# Fitting a nanobody to a helical site on a DUF721 protein

How can a binder cover greasy side chains while satisfying the charged and polar groups beside them? That is the problem posed by this mostly helical site on a DUF721 domain-containing protein from Barnesiella. Burying its nonpolar surface is generally favorable, but stripping water from its glutamates and lysine costs energy unless they find new partners.

The target sequence: MQRKETQSIGDILDEILQTQKLDIGLDGARARQAWQETMGEVVAQYTEQLSYEKGTLIVTLTSAILRNELFMCRSQIIQKLNDKIGRQTIQNIIFK

The starting nanobody: QVQLQESGGGLVQAGDSLRLSCAASGRTISRYAVGWFRQAPGKEREFVAGIYKSLGLTHYADFVKGRFTISRDNVKNTVYLQMNSLKPEDTAVYYCAAISAIVNIEDEDSYEYWGQGTQVTVSS

Structures and outcomes here are computed rather than measured, so read every effect on binding as a prediction. Numbering runs sequentially along each chain and follows no antibody scheme. Each step makes replacements in the working design, the best one so far, and is compared with it.

## S110N

What happens when the binder's Ser110, in the CDR3 loop, becomes asparagine? The predicted effect is positive, and S110N enters the working design. The starting nanobody cannot be placed reliably on the target, whereas this variant can, with Asn110 just grazing the target's Lys80. An amide reaches farther than a serine hydroxyl, but so faint a contact does not explain the gain.

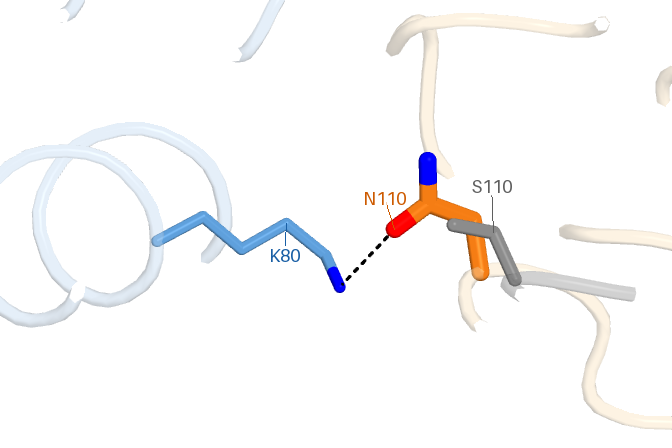
S110N beside the target's Lys80, with the old side chain gray, the new one orange and target residues blue. These views use one predicted model apiece and draw its polar contacts as dashes; the text counts only contacts that most of the models share.

## S54K and L55H

How do lysine and histidine fare at positions 54 and 55 of the binder's CDR2? The pair comes out behind in the prediction and is dropped. Ser54 and the backbone of Leu55 hydrogen-bond to the target's Glu69, while the leucine side chain rests against target Ile65 and Leu66. The variant has no dependable pose. Histidine may suit that greasy patch poorly, or lysine may be too long, but the two effects cannot be separated.

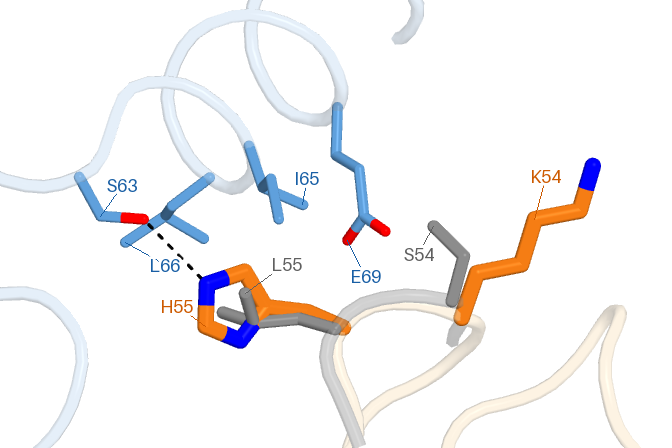
S54K and L55H with the target's Ser63, Ile65, Leu66 and Glu69.

## V103M and N104Q

What about longer side chains at CDR3 positions 103 and 104? Together they are predicted to diminish binding, so the working design stands. Its Val103 lies against the target's Lys80, while Asn104 touches target Gly40 and forms backbone-to-backbone hydrogen bonds with Thr38 and Met39. Such bonds need precise loop geometry, which the replacements may disturb, though the variant's placement is too uncertain to tell.

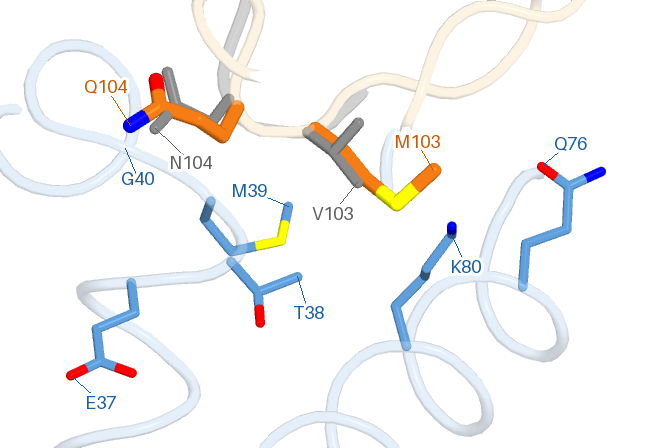
V103M and N104Q near target residues Glu37 to Gly40, Gln76 and Lys80.

## S54G and L55I

How does CDR2 respond to glycine at 54 and isoleucine at 55? This variant is superior by the score, and both replacements are kept. The hydrogen bonds from these positions to the target's Glu69 disappear, and Ile55 touches target Ile65 but not Leu66. Elsewhere, the binder's Asn104 gains contact with target Met39. The local losses do not explain the improvement, though a more flexible loop may let the nanobody settle differently.

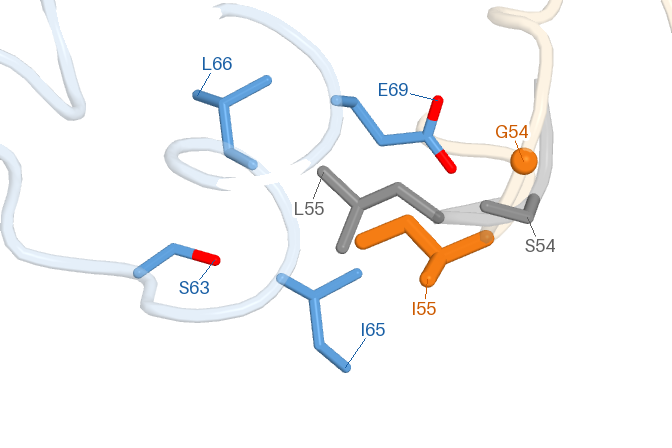
S54G and L55I with the target's Ser63, Ile65, Leu66 and Glu69.

## G54S and V103Y

What if serine returns to binder position 54 while Val103 becomes tyrosine? The predicted effect is negative, and neither is retained. Ser54 again hydrogen-bonds to the target's Glu69, and Tyr103 leans on target Lys80 as valine does. However, the binder's Asn104 loses its bond to the backbone of target Glu37 and its packing against Met39. A hydrogen bond gained in one loop can come with losses in another.

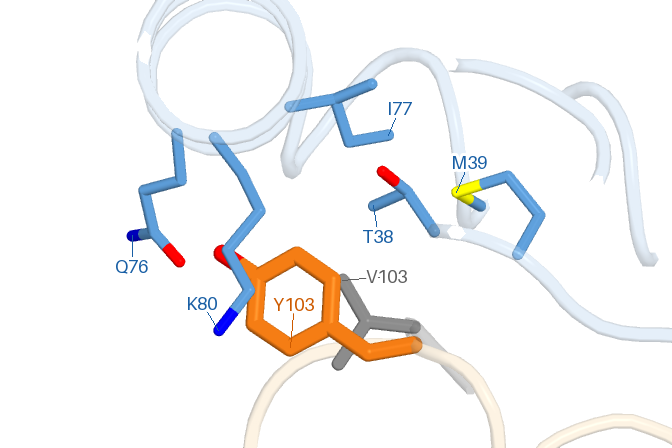
V103Y among the target's Thr38, Met39, Gln76, Ile77 and Lys80.

## S100N and N104S

What follows when CDR3's Ser100 and Asn104 trade side chains? The swap is predicted to be very damaging and is discarded. Position 100 only brushes the target's Gln76 either way. Asn104 engages the target's whole stretch from Glu37 to Gly40, but Ser104 keeps just the backbone bond with Thr38. That thinner attachment plausibly outweighs a new contact between the binder's Tyr52 and target Val43, although S100N may also contribute.

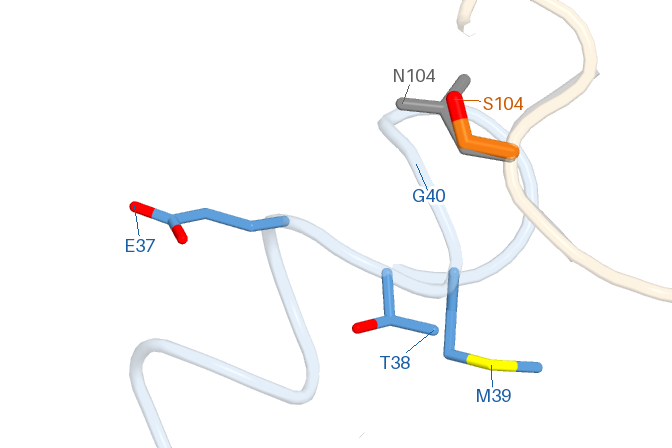
N104S beside the target's Glu37, Thr38, Met39 and Gly40.

## I55L and V103Y

How does tyrosine at binder position 103 do alongside leucine at 55? This combination comes out far behind in the prediction and is set aside. Leu55 preserves the contact with target Ile65, and Tyr103 extends beyond target Lys80 to Thr38 and Ile77. The binder's Asn104 loses its bond to the backbone of target Glu37, but the contacts hardly account for so large a drop.

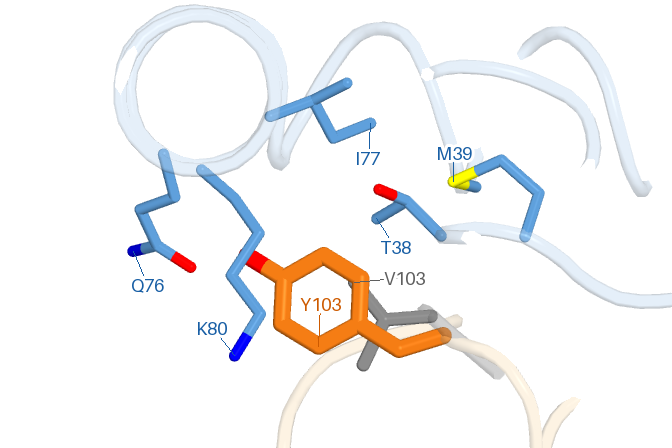
V103Y with target residues Thr38, Met39, Gln76, Ile77 and Lys80.

## H59Y

What does tyrosine do in place of CDR2's His59? It is predicted to diminish binding sharply, so histidine stays. His59 sits against the target's Val42, and with tyrosine the nanobody no longer has a well-defined position. Because this replacement comes alone, the loss belongs to it. The larger ring may not fit where the compact imidazole does.

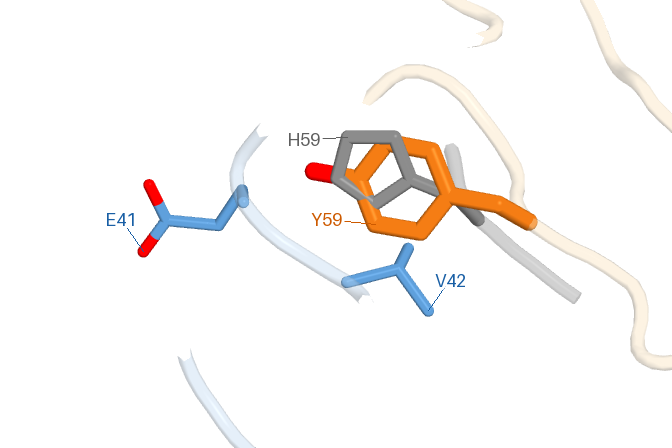
H59Y next to the target's Glu41 and Val42.

## Y52R and I55L

What comes of arginine at CDR2 position 52, paired with leucine at 55? The variant is far inferior by the score and is not kept. In the working design, Tyr52 covers target Val42 and Ile55 meets target Ile65. Afterward, no trustworthy pose remains. A charged group is probably a poor substitute for an aromatic ring beside valine, though this step does not isolate it.

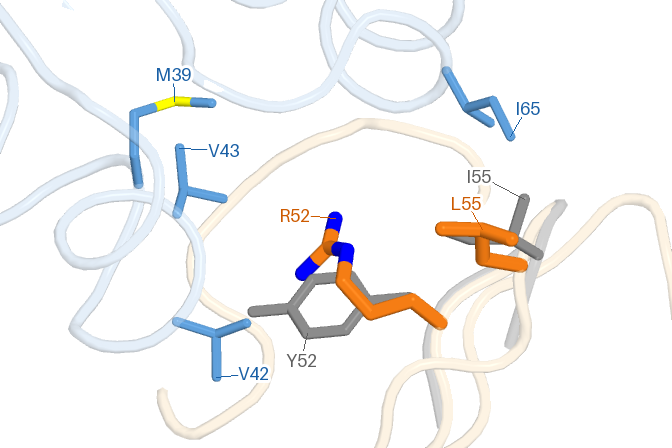
Y52R and I55L, laid onto the earlier design's pose, with the target's Met39, Val42, Val43 and Ile65.

## Y52I

And if the binder's Tyr52 alone becomes isoleucine? The predicted effect is strongly negative, and tyrosine remains. Ile52 scarcely reaches the target's Val42. Two CDR3 hydrogen bonds also vanish, from Asn104 to the backbone of target Glu37 and from Asn110 to target Lys80. Being nonpolar is apparently not enough here: the ring's reach and shape may help seat the whole nanobody.

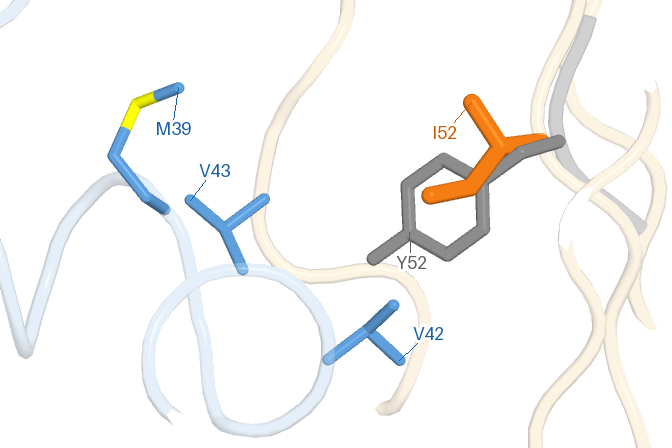
Y52I facing the target's Met39, Val42 and Val43.

## K53R and V103Y

How does arginine in place of the binder's Lys53 combine with tyrosine at 103? The pair is predicted to boost binding, and both join the working design. Lys53 only skims the target's Glu69 and Cys73, whereas Arg53 forms a salt bridge with the first and presses against the second. Tyr103 adds target Thr38 and Ile77 to valine's Lys80 contact and hydrogen-bonds to the backbone of Gln76.

The binder's Ser100 also gains a bond to target Gln76, its Ile102 meets target Met39, and its Glu106 no longer lies near the like-charged target Glu41. These changes seem to outweigh binder Asn104's lost Glu37 bond and Met39 packing. Since V103Y falls behind with other partners, arginine may supply the gain or enable the tyrosine to contribute.

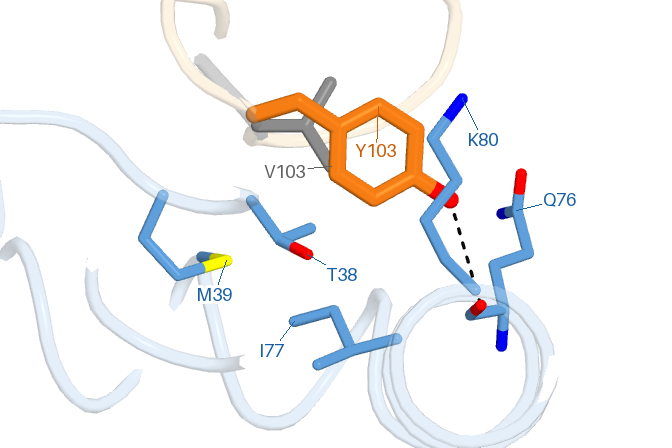
V103Y amid the target's Thr38, Met39, Gln76, Ile77 and Lys80.

## A101T and Y103F

What if CDR3 takes threonine at 101 and phenylalanine at 103? The result is far inferior by the score and is dropped. Ala101 nestles against the target's Cys73 and Gln76, while Thr101 merely grazes Gln76. Phe103 packs broadly but lacks the hydroxyl to bond with that residue's backbone. The binder also loses Arg53's contact with Cys73 and Ser100's bond to Gln76. Crowding at 101, the missing hydroxyl or both could be responsible.

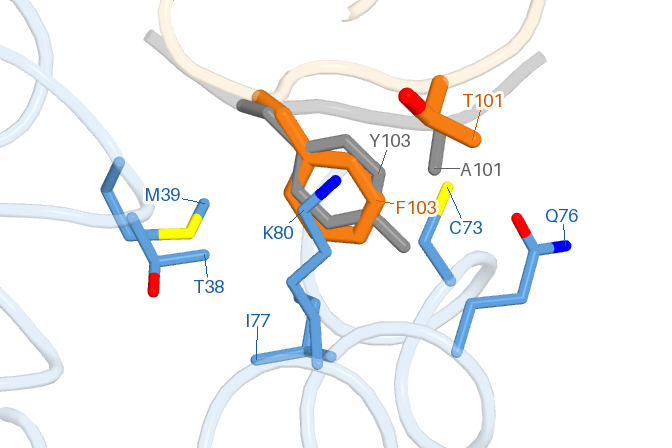
A101T and Y103F with the target's Thr38, Met39, Cys73, Gln76, Ile77 and Lys80.

## Y52F and R53I

How does a less polar CDR2 fare, with phenylalanine at 52 and isoleucine at 53? It comes out far behind in the prediction, leaving the working design unchanged. Phe52 still touches target Val42, but Ile53 has no stable partner, giving up target Glu69 and Cys73. The binder's Ser100 and Ala101 also lose their hold around target Gln76. New contacts, including a salt bridge from the binder's Arg31 to Glu69, do not compensate. Losing Arg53 looks the likelier cause, though Y52F is not cleared.

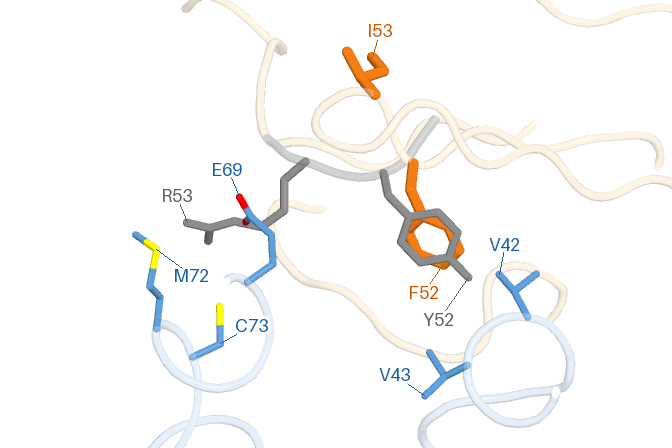
Y52F and R53I near the target's Val42, Val43, Glu69, Met72 and Cys73.

## G56D and N104K

What do two new charges bring, aspartate at binder position 56 and lysine at 104? They are predicted to be advantageous and are carried forward. Neither Gly56 nor Asp56 makes lasting contact with the target. Lys104 keeps the backbone bond with target Thr38 and the contact with Gly40, but loses the bond with Met39. The contacts do not explain the gain, though longer-range attraction between lysine and the target's nearby glutamates is one possibility.

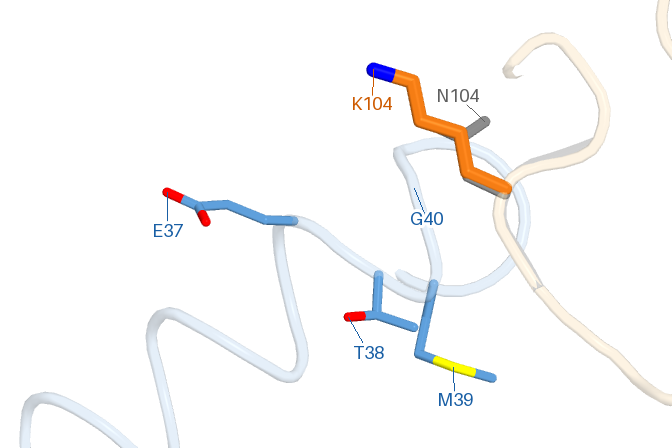
N104K beside the target's Glu37, Thr38, Met39 and Gly40.

## Y103M

How does flexible methionine compare with the binder's Tyr103? Its predicted effect is negative, so tyrosine stays. Met103 touches the target's Gln76 and Lys80 but gives up Thr38, Ile77 and the hydrogen bond to the Gln76 backbone. The binder's Ile102 also parts from target Met39. This lone replacement suggests that, in this setting, a broad ring tipped with a hydroxyl bridges the two helices better.

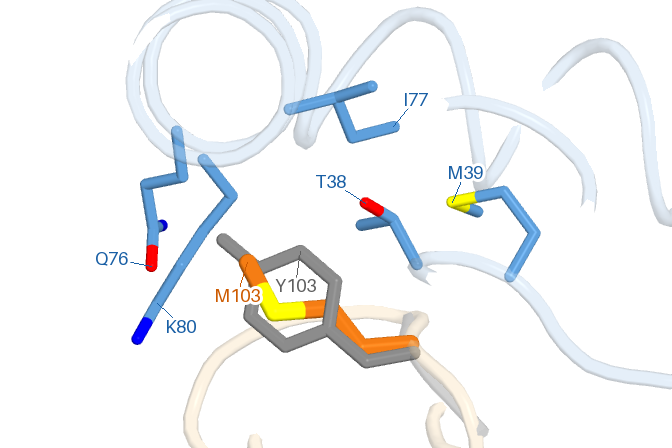
Y103M among the target's Thr38, Met39, Gln76, Ile77 and Lys80.

## Y52T and K104R

What happens with threonine at binder position 52 and arginine at 104? The pair is predicted to be highly damaging and is rejected. Tyr52 contacts target Val42 and Lys104 holds target Thr38 and Gly40, but the variant cannot be positioned with confidence. Removing the ring is a reasonable suspect given Y52I, although arginine's share is unknown.

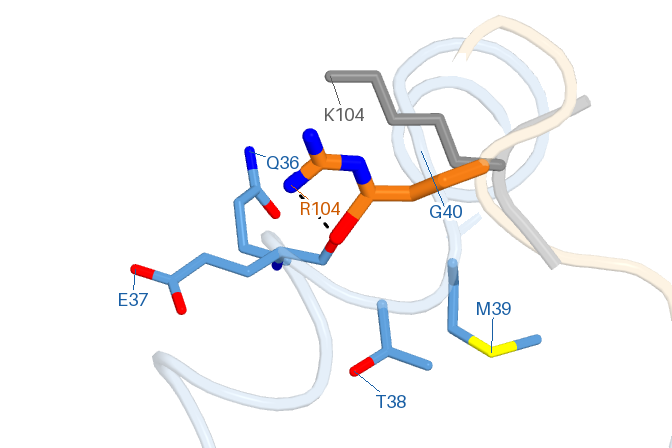
K104R alongside target residues Gln36 to Gly40.

## The resulting design

The best design carries K53R, S54G, L55I, G56D, V103Y, N104K and S110N. It comes out far ahead of the start in the prediction, with a confidently modelled interface.

Its sequence: QVQLQESGGGLVQAGDSLRLSCAASGRTISRYAVGWFRQAPGKEREFVAGIYRGIDLTHYADFVKGRFTISRDNVKNTVYLQMNSLKPEDTAVYYCAAISAIYKIEDEDNYEYWGQGTQVTVSS

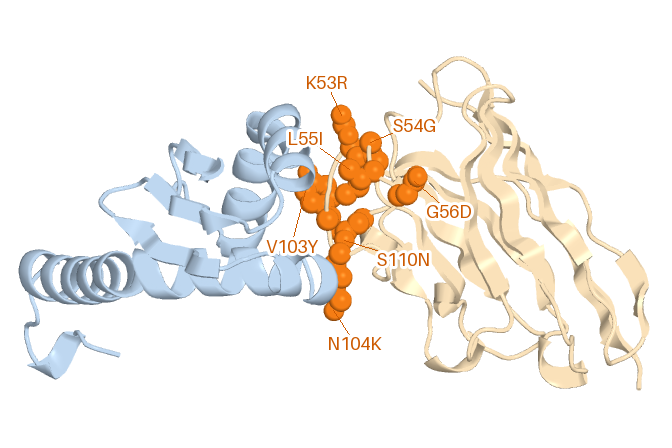
The whole final complex, with the target pale blue, the binder pale orange and side chains that differ from the start as orange spheres.

## What this target wants from a binder

The predictions favor covering the target's Val42 with the binder's Tyr52, Leu57 and His59, while Ile55 meets target Ile65. They also favor positive partners for the target's Glu69, supplied by Arg53 and Arg31.

In CDR3, small Ala101 fits against target Cys73 and Gln76, and nonpolar Ile102 reaches target Met39, Glu69 and Leu70. With Arg53 present, tyrosine is preferred at 103, where it spans target Thr38, Ile77 and Lys80 and bonds to the Gln76 backbone. Binder Ser100 and Asn110 offer hydrogen bonds to target Gln76 and Lys80 respectively, and Lys104 pairs its backbone with that of target Thr38.

The clearest things to avoid are isoleucine at binder position 52, tyrosine at 59 and methionine at 103, each predicted to diminish binding on its own. Paired replacements also caution against a nonpolar residue at 53, extra bulk at 101 and serine at 104. Overall, the predictions favor well-fitted nonpolar contacts with polar partners placed right beside them.